The binder, an antibody Fv, covers the end of one helix, the loop that follows it and parts of neighbouring helices on a helix-turn-helix domain-containing protein from Clostridium. This surface mixes charged and nonpolar side chains with exposed backbone. All structures and effects on binding described here are computed predictions, not measurements.

Target: MDEGQVLKTTIHLRQYRELAGLSVYKLSNLTGISRQSIMKIEKGSQPTANMIMKLCIALNVTPNELLGWEEKLNGERRITGGNDN

Starting binder: VH: EVQLQESGPSLVKPSQTLSLTCSVTGDSITNSLWSWIRKFPGNKLEYMGYINYNGQTGYHPSLKSRISITRDTSKNQYYLQLNSVTTEDTATYYCASSQNAVWGAGTTVTVSS VL: DIVLTQSPATLSVTPGDSVSLSCRASQSIDDALHWYQQKSHESPRLLIKYADELLSGIPSRFSGSGSGTDFTLSINSVETEDFGMYFCQQLYDDYWTFGGGTKLEIK

Co-folded model of the target and the binder:
């Protein structure tokens, strides 16, 4: 997979939503993002930056975690970039 | 591989508290969402509730007044308490991780005098 | 409350037959429906998430379809290991309700 395809891959929204115990309906209510948009994002649609911020707040995760950014760069989460707690 | 095992009493008297333990091996309980589900006589399943990786709980609304799900991360265990049981609570109780599609073997609890 | 109605209650088939099991929701639940198998003396096993997403390790003869209110689990060429109970579950609201089940048995 080349570099352009990495930028279009599915983010970890479904994984984190399921870990939180939230339905699409409940996450939609918490974030104000429509159920249809959440479903599309889970199937590979690209969210806006505003949607990413709302989702991260509701899920209590960082944008890097939600995007899987460090995994995409290095293949492992052994590199810590400000990971605390 | 992840494995779950239920333990607790097989007989509980009406009005008492049913307490069950789920022991998890092969994964940390902080890595998933952990559930309690029960199967009544007659093959009806009911989702009872969960505890997630942050220790937050969600309960089936019909059980909310008498259910409690807790965990002990140092023992890698999570627990079900169901207060004020009646004979209608007689069922096979399962612990499960819905994310990993892994279920315990189940434990049958009878509520009777 | 969302009610899931599974039909038929019992389906008797010969190994090699292809079958379809129905789950109908009392209101639209988008694609928020999972399918489980439970064989005798075993725990339930998740087969399909979100109407049509087959879990890794589940044989490709299983498939799911549908959205809204009408959902189908299909088994192409039933094998002897497939007999047992099949349940649908909705995850649209906070109840996470199961259907009543369909028993798949040998003719």
């Amino acid at each position: 997979m080349d570099e352009g395809q990495v930028l279009k891959t599915t983010i970890h929204l479904r994984q984190y939503r399921e870990l939180a115990g939230l339905s699409v309906y409940k996450l939609s209510n918490l974030t104000g993002i429509s159920r249809q948009s959440i479903m599309k994002i889970e199937k590979g649609s690209q969210p806006t930056a505003n949607m990413i911020m709302k989702l991260c707040i509701a899920l209590n995760v960082t944008p890097n975690e939600l995007l899987g950014w460090e995994e995409k760069l290095n293949g492992e989460r052994r590199i810590t970039g400000g990971n605390d707690n | 591989e992840v494995q779950l095992q239920e333990s607790g009493p097989s007989l509980v008297k009406p009005s008492q508290t049913l307490s069950l333990t789920c022991s998890v091996t092969g994964d940390s309980i902080t890595n998933s969402l952990w559930s309690w589900i029960r199967k009544f006589p007659g093959n009806k399943l009911e989702y009872m509730g969960y505890i997630n990786y942050n220790g937050q709980t969600g309960y089936h609304p019909s059980l909310k007044s008498r259910i409690s799900i807790t965990r002990d991360t140092s023992k890698n265990q999570y627990y079900l308490q169901l207060n004020s049981v009646t004979t209608e609570d007689t069922a096979t109780y399962y612990c499960a991780s819905s994310q990993n599609a892994v279920w315990g073997a189940g434990t049958t609890v009878t509520v009777s005098s | 409350d969302i009610v899931l109605t599974q039909s038929p209650a019992t389906l008797s088939v010969t190994p090699g037959d292809s079958v379809s099991l129905s789950c109908r929701a009392s209101q639209s639940i988008d694609d928020a429906l999972h399918w489980y198998q439970q064989k005798s003396h075993e725990s339930p096993r998740l087969l399909i998430k979100y109407a049509d997403e087959l879990l890794s390790g589940i044989p490709s003869r299983f498939s799911g379809s549908g959205s809204g209110t009408d959902f189908t689990l299909s088994i192409n060429s039933v094998e002897t290991e497939d007999f047992g109970m099949y349940f649908c579950q909705q995850l649209y609201d906070d109840y996470w309700t199961f259907g009543g089940g369909t028993k798949l048995e040998i003719k």

Numbering runs sequentially along each chain. Binder residues are marked VH or VL, and unmarked residues belong to the target. Each variant is built on and compared with the template, the best design so far.

## Variant 1

VL L91→R + Y92→F alters CDR-L3, where VL L91 grazes S23 and VL Y92 rests against Y25 and R35 while its backbone hydrogen-bonds to S23. All told, the variant is predicted to bind about as well as the template, which stays. The arginine finds no steady partner, the phenylalanine makes only faint contacts and the binder shifts. New interactions with N60 and R14 may offset lost ones, including salt bridges to R35 and E18.

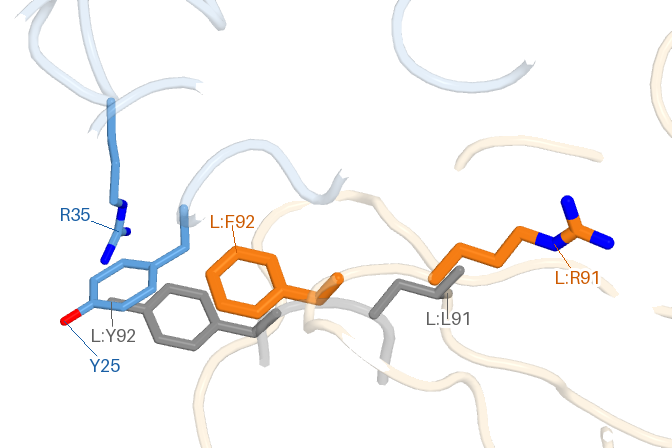
VL L91→R + Y92→F beside target Y25 and R35, with old side chains gray, new ones orange and target residues blue. Here and below, any dashes link polar atoms that lie close in one sampled model; only those that persist from model to model count as bonds in the text.

## Variant 2

In VL Y50→W + D94→R, the CDR-L2 tyrosine lies against R14 and E18 and hydrogen-bonds to R17 and E18, while the CDR-L3 aspartate skims S23. With these substitutions, the binder is expected to bind far less avidly, and both are dropped. No reliable placement emerges. Tryptophan is bulkier and lacks the hydroxyl, and arginine brings positive charge near K26, so either could be responsible.

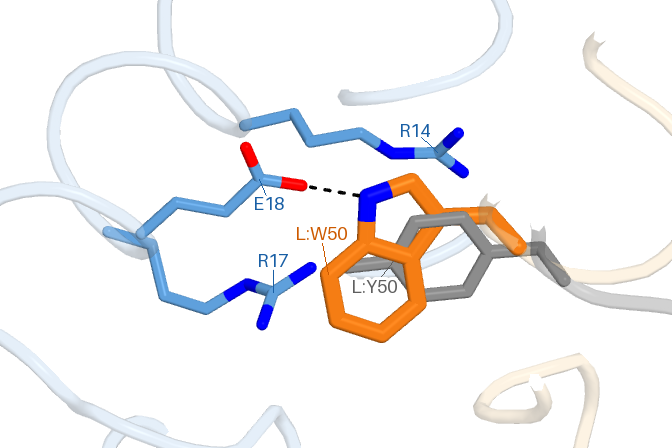
VL Y50→W beside target R14, R17 and E18.

## Variant 3

VH S32→N + S98→H joins VL D31→N + D93→L. VH S32 brushes L19, VL D31 contacts M39 and pairs with K43, and the other two have no steady partner. Against the template, predicted binding is stronger, and all four are carried forward. VH N32 settles against L19, VH H98 just reaches E18 and VL L93 meets the Y25 ring. The added packing plausibly outweighs the lost K43 salt bridge, though no single substitution can be credited.

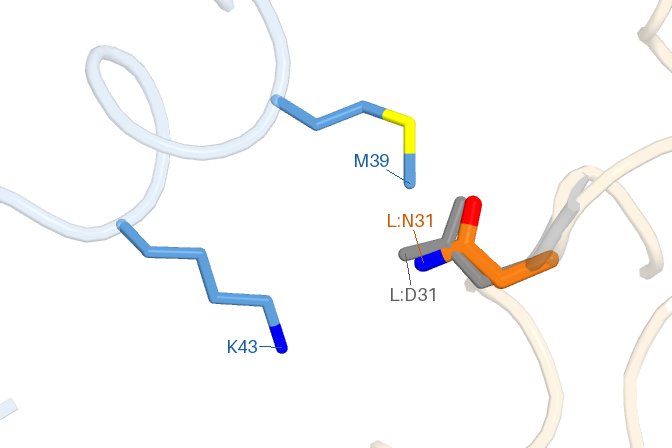
VL D31→N beside target M39 and K43.

## Variant 4

VH L33→Y + Y53→F changes two residues touching L19, in CDR-H1 and CDR-H2. VH Y53 also covers A20 and hydrogen-bonds to the L59 backbone. For this binder, the pair is predicted to hinder binding severely and is discarded. The complex has no dependable geometry, perhaps because the new tyrosine crowds the helix end or the phenylalanine lacks a hydroxyl.

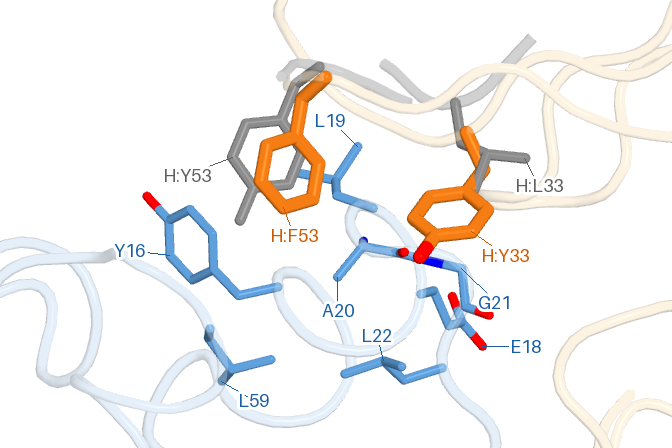
VH L33→Y + Y53→F laid onto the template's pose near target L19, A20 and L59.

## Variant 5

VH Y50→F + N52→Y + Y53→F comes with VL D94→A. The three CDR-H2 residues cover L19 to G21 and hydrogen-bond to the A20 and L59 backbone, while VL D94 now touches K26. This binder is modelled as binding far more weakly than the template, which is retained. Its position is unresolved. Removing two hydroxyls and replacing a small amide with a ring probably spoils the fit to the target backbone.

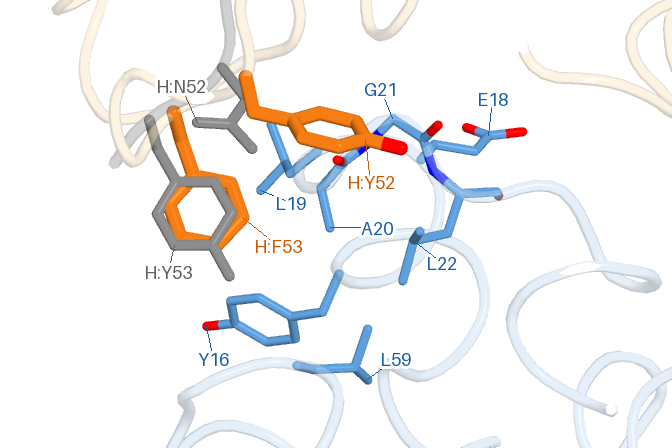
VH N52→Y + Y53→F laid onto the template's pose near target L19, A20, G21 and L59.

## Variant 6

VH N54→R + W96→R in VL replaces a CDR-H2 asparagine that grazes N60 and a CDR-L3 tryptophan that lies on G21. The predicted consequence for complex formation is a gain, and this becomes the template. VH R54 lies along N60, and VL R96 hydrogen-bonds to the G21 backbone. Arginine's reach and hydrogen-bond donors may suit these exposed loops, although the two contributions are not separated.

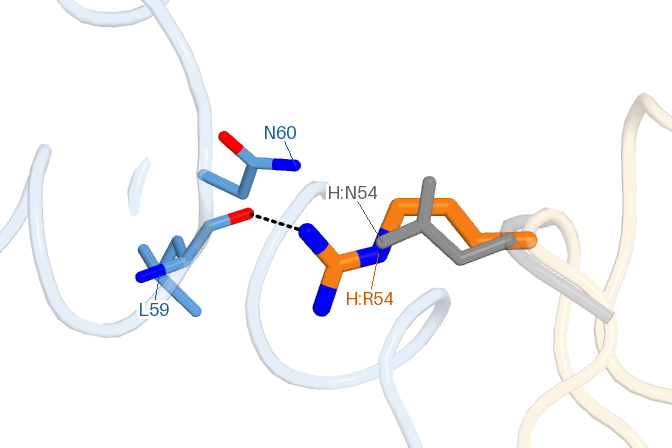
VH N54→R beside target L59 and N60.

## Variant 7

VH Q99→K + VL Y92→M changes a CDR-H3 contact with L19 and the ring against Y25 and R35. All told, the variant is expected to bind more weakly and is set aside. Methionine keeps the tyrosine's contacts, lysine only skims L19, and E18 gains contacts elsewhere. These changes do not clearly explain the loss, though a flexible chain may fit less snugly than a ring.

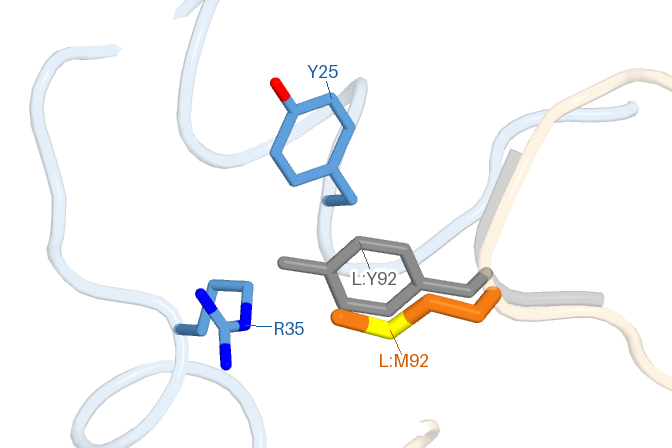
VL Y92→M beside target Y25 and R35.

## Variant 8

VH N31→H + VL Y50→G replaces a marginal CDR-H1 contact with L19 and the tyrosine engaging R14, R17 and E18. With this pair, predicted binding is far less avid, so the template stands. Histidine remains marginal, glycine holds nothing, and VL K49 now sits near the like-charged R14. Losing the tyrosine's ring and hydrogen bonds is the likelier cause.

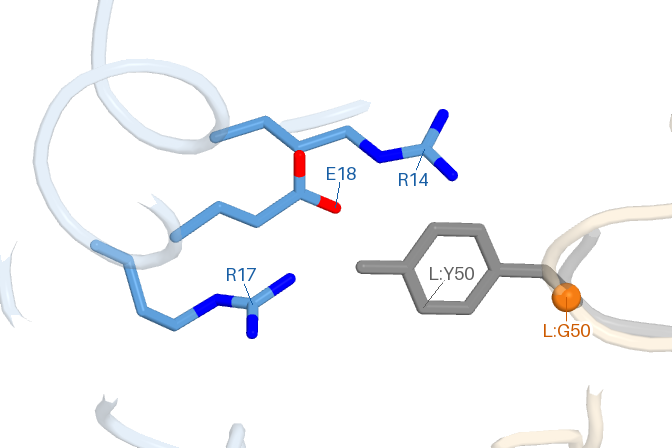
VL Y50→G beside target R14, R17 and E18.

## Variant 9

In VH Y50→D + VL D30→S, the tyrosine covers G21 and hydrogen-bonds to its backbone, while the CDR-L1 aspartate pairs with R35 and touches M39. Compared with the template, computed binding is much weaker, and neither is kept. VH D50 loses contact, VL S30 only brushes M39, and VL R96 also lets go of G21. The shorter side chains seem to release two separate anchors.

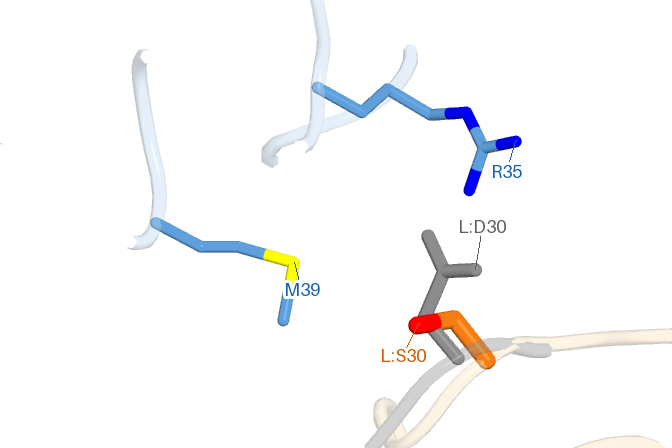
VL D30→S beside target R35 and M39.

## Variant 10

VH W34→N + Q56→G alters CDR-H1 and CDR-H2 residues with no steady target contact. For this binder, the pair is predicted to help binding, and it enters the template. Neither new residue engages the target. VH Y53, however, trades its bond to L59 for a backbone-to-backbone hydrogen bond with L19, and VH Q99 meets E18. The benefit is presumably indirect, through the way the loops sit.

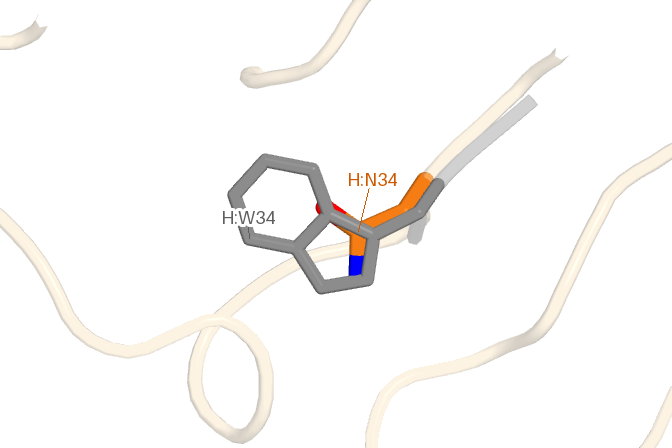
VH W34→N, with no target residue close enough to be drawn.

## Variant 11

VH Y50→F + N52→Q + Y53→L accompanies VL D94→R. The VH trio hydrogen-bonds to the backbone from L19 to G21, and VL D94 now bonds to S23 and forms a salt bridge with K26. This binder is predicted to bind far more weakly and is not pursued. No trustworthy arrangement is found. The substitutions probably disturb the backbone bonds while setting a positive charge against K26.

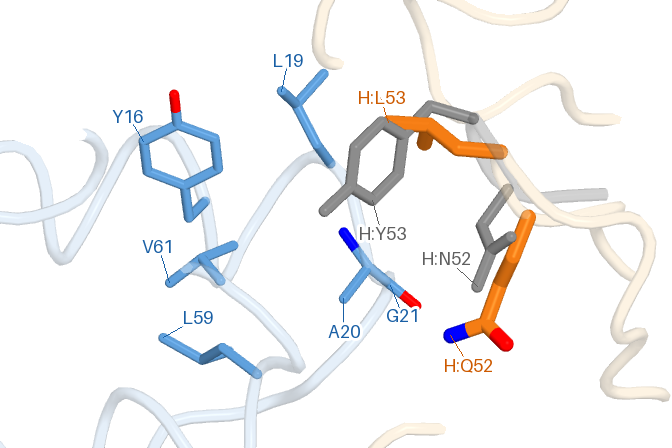
VH N52→Q + Y53→L laid onto the template's pose near target L19, A20 and G21.

## Variant 12

VH Y53→D + VL D94→Y changes the ring over L19 and A20 and the partner of S23 and K26. The modelled consequence is a large loss of binding, leaving the template unchanged. VH D53 keeps its hold on L19 but leaves A20, VL Y94 finds no partner, and the VL R96 bond to G21 disappears. Reduced nonpolar cover and the missing salt bridge may both contribute.

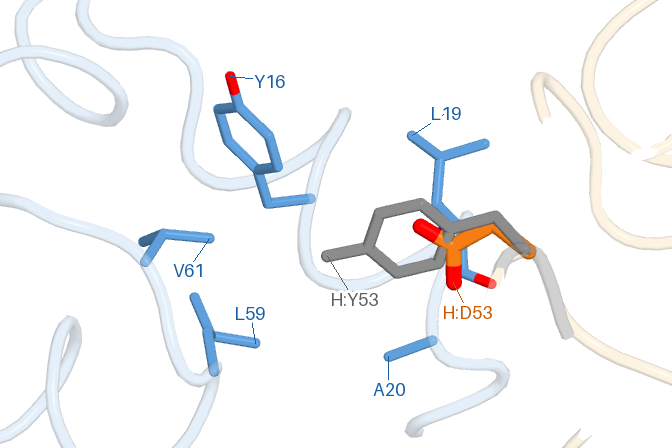
VH Y53→D beside target L19, A20 and L59.

## Variant 13

VL Y50→W + L93→I alters the tyrosine at R14, R17 and E18 and the leucine against Y25. All told, expected binding is far weaker, and the variant is rejected. Tryptophan touches all three charged residues but hydrogen-bonds only to E18, and isoleucine scarcely reaches Y25. The VH Y53 bond to L19 also goes. Precise shape and hydrogen bonding appear to matter more here than ring size.

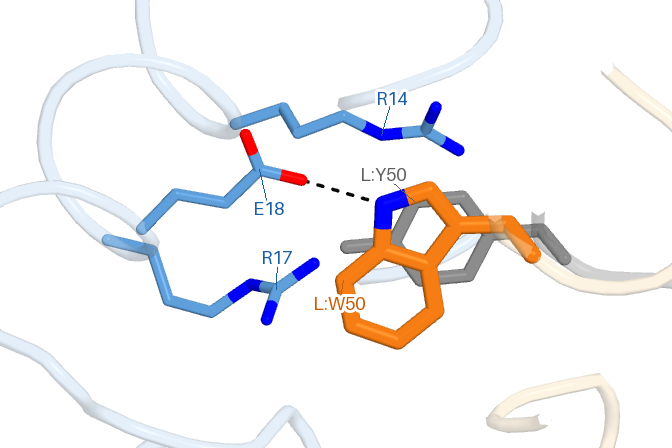
VL Y50→W beside target R14, R17 and E18.

## Variant 14

VH Y50→D + N52→L + Y53→M, together with VL Y50→R, replaces the contacts along L19 to G21 and the tyrosine at R14, R17 and E18. With these, the binder is expected to bind much less avidly, and the template remains. The placement is uncertain. Three rings and an amide vanish together, and the new arginine may be repelled by R14 and R17.

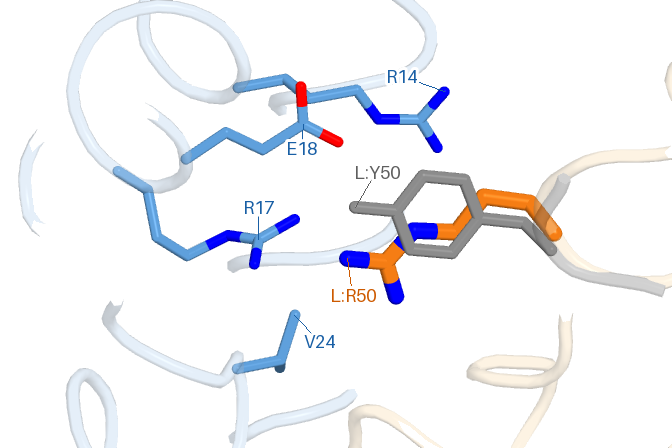
VL Y50→R laid onto the template's pose near target R14, R17 and E18.

## Variant 15

In VH N31→R + N52→G, the first asparagine grazes L19 and the second touches A20 and hydrogen-bonds to its backbone. Against the template, predicted binding is roughly equivalent, so neither is adopted. Both new residues merely brush L19. The A20 bond therefore looks dispensable, and the earlier losses involving VH N52 may reflect larger replacements or the accompanying substitutions.

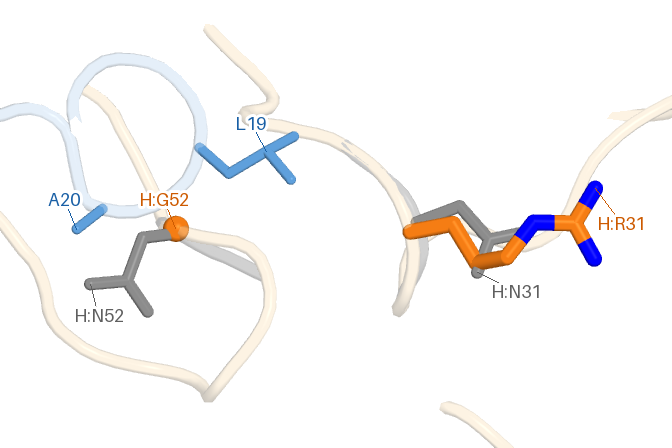
VH N31→R + N52→G beside target L19 and A20.

## Variant 16

VL N31→D + R96→W restores two starting residues, replacing a contact with M39 and a hydrogen bond to G21. For this binder, the pair is computed to be about binding-neutral, and the template is kept. The K43 salt bridge returns, while tryptophan only skims G21. The effects may cancel, or both may be small.

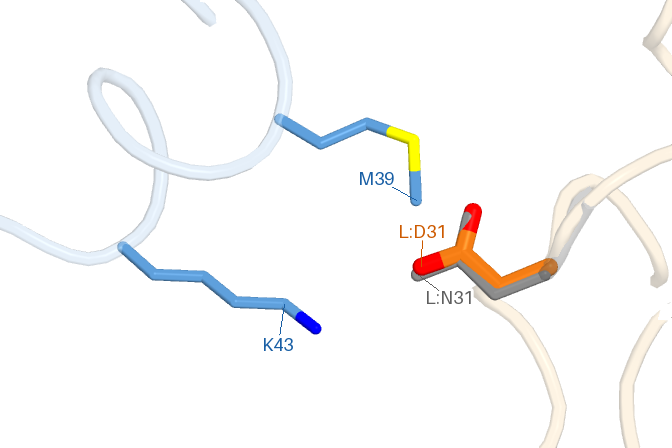
VL N31→D beside target M39 and K43.

## Variant 17

VH Y53→A + R54→L joins VL D30→Y + E53→D. The VH residues cover L19 and A20 and bond to the N60 backbone, while the VL acids pair with R35 and R14, respectively. This binder is predicted to bind far more weakly and is discarded. No credible docking results, plausibly because a ring, a donor and one acid are removed while the other acid is shortened.

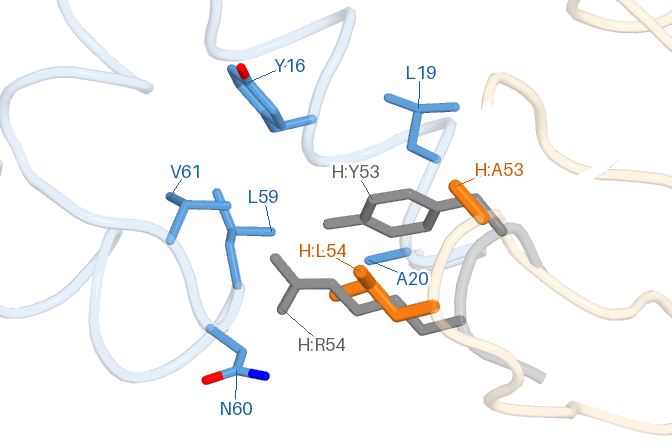
VH Y53→A + R54→L laid onto the template's pose near target L19, A20 and N60.

## What the target asks of a binder

The best design is variant 10, predicted to bind far more strongly than the starting binder. It carries VH S32→N + W34→N + N54→R + Q56→G + S98→H and VL D31→N + D93→L + W96→R.

Final binder: VH: EVQLQESGPSLVKPSQTLSLTCSVTGDSITNNLNSWIRKFPGNKLEYMGYINYRGGTGYHPSLKSRISITRDTSKNQYYLQLNSVTTEDTATYYCASHQNAVWGAGTTVTVSS VL: DIVLTQSPATLSVTPGDSVSLSCRASQSIDNALHWYQQKSHESPRLLIKYADELLSGIPSRFSGSGSGTDFTLSINSVETEDFGMYFCQQLYLDYRTFGGGTKLEIK

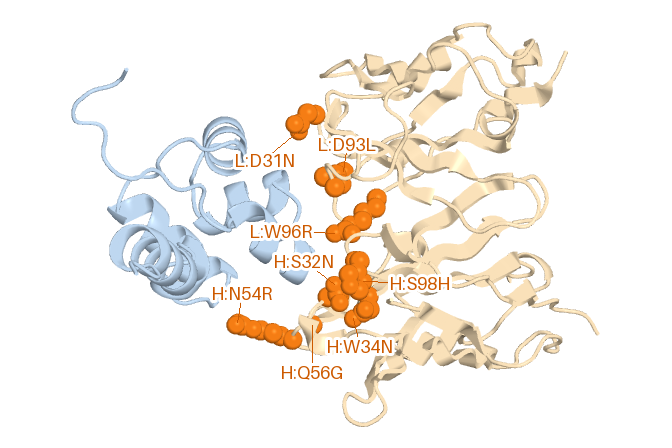
The whole final complex, with the target pale blue, the binder pale orange and side chains that differ from the start as orange spheres.

The predictions favor three tyrosines: VH Y50 at G21, VH Y53 over L19 and A20, and VL Y50 among R14, R17 and E18. Every variant replacing one of them fares far worse, although each also carries other substitutions.

Around these, the modelled interface favors complementary charges, with VL D30 facing R35, VL E53 facing R14, VL D94 facing K26 and the framework residue VL K49 facing E18. Y25 appears suited by a ring at VL 92 and leucine at VL 93. Arginines at VH 54 and VL 96 can donate hydrogen bonds to the target's loop backbone, though the latter seems optional, as do the bonds to A20 and K43.

The predictions argue against resizing the three tyrosines or stripping their hydroxyls, removing the acids that face basic residues, and adding positive charge near R14, R17 or K26.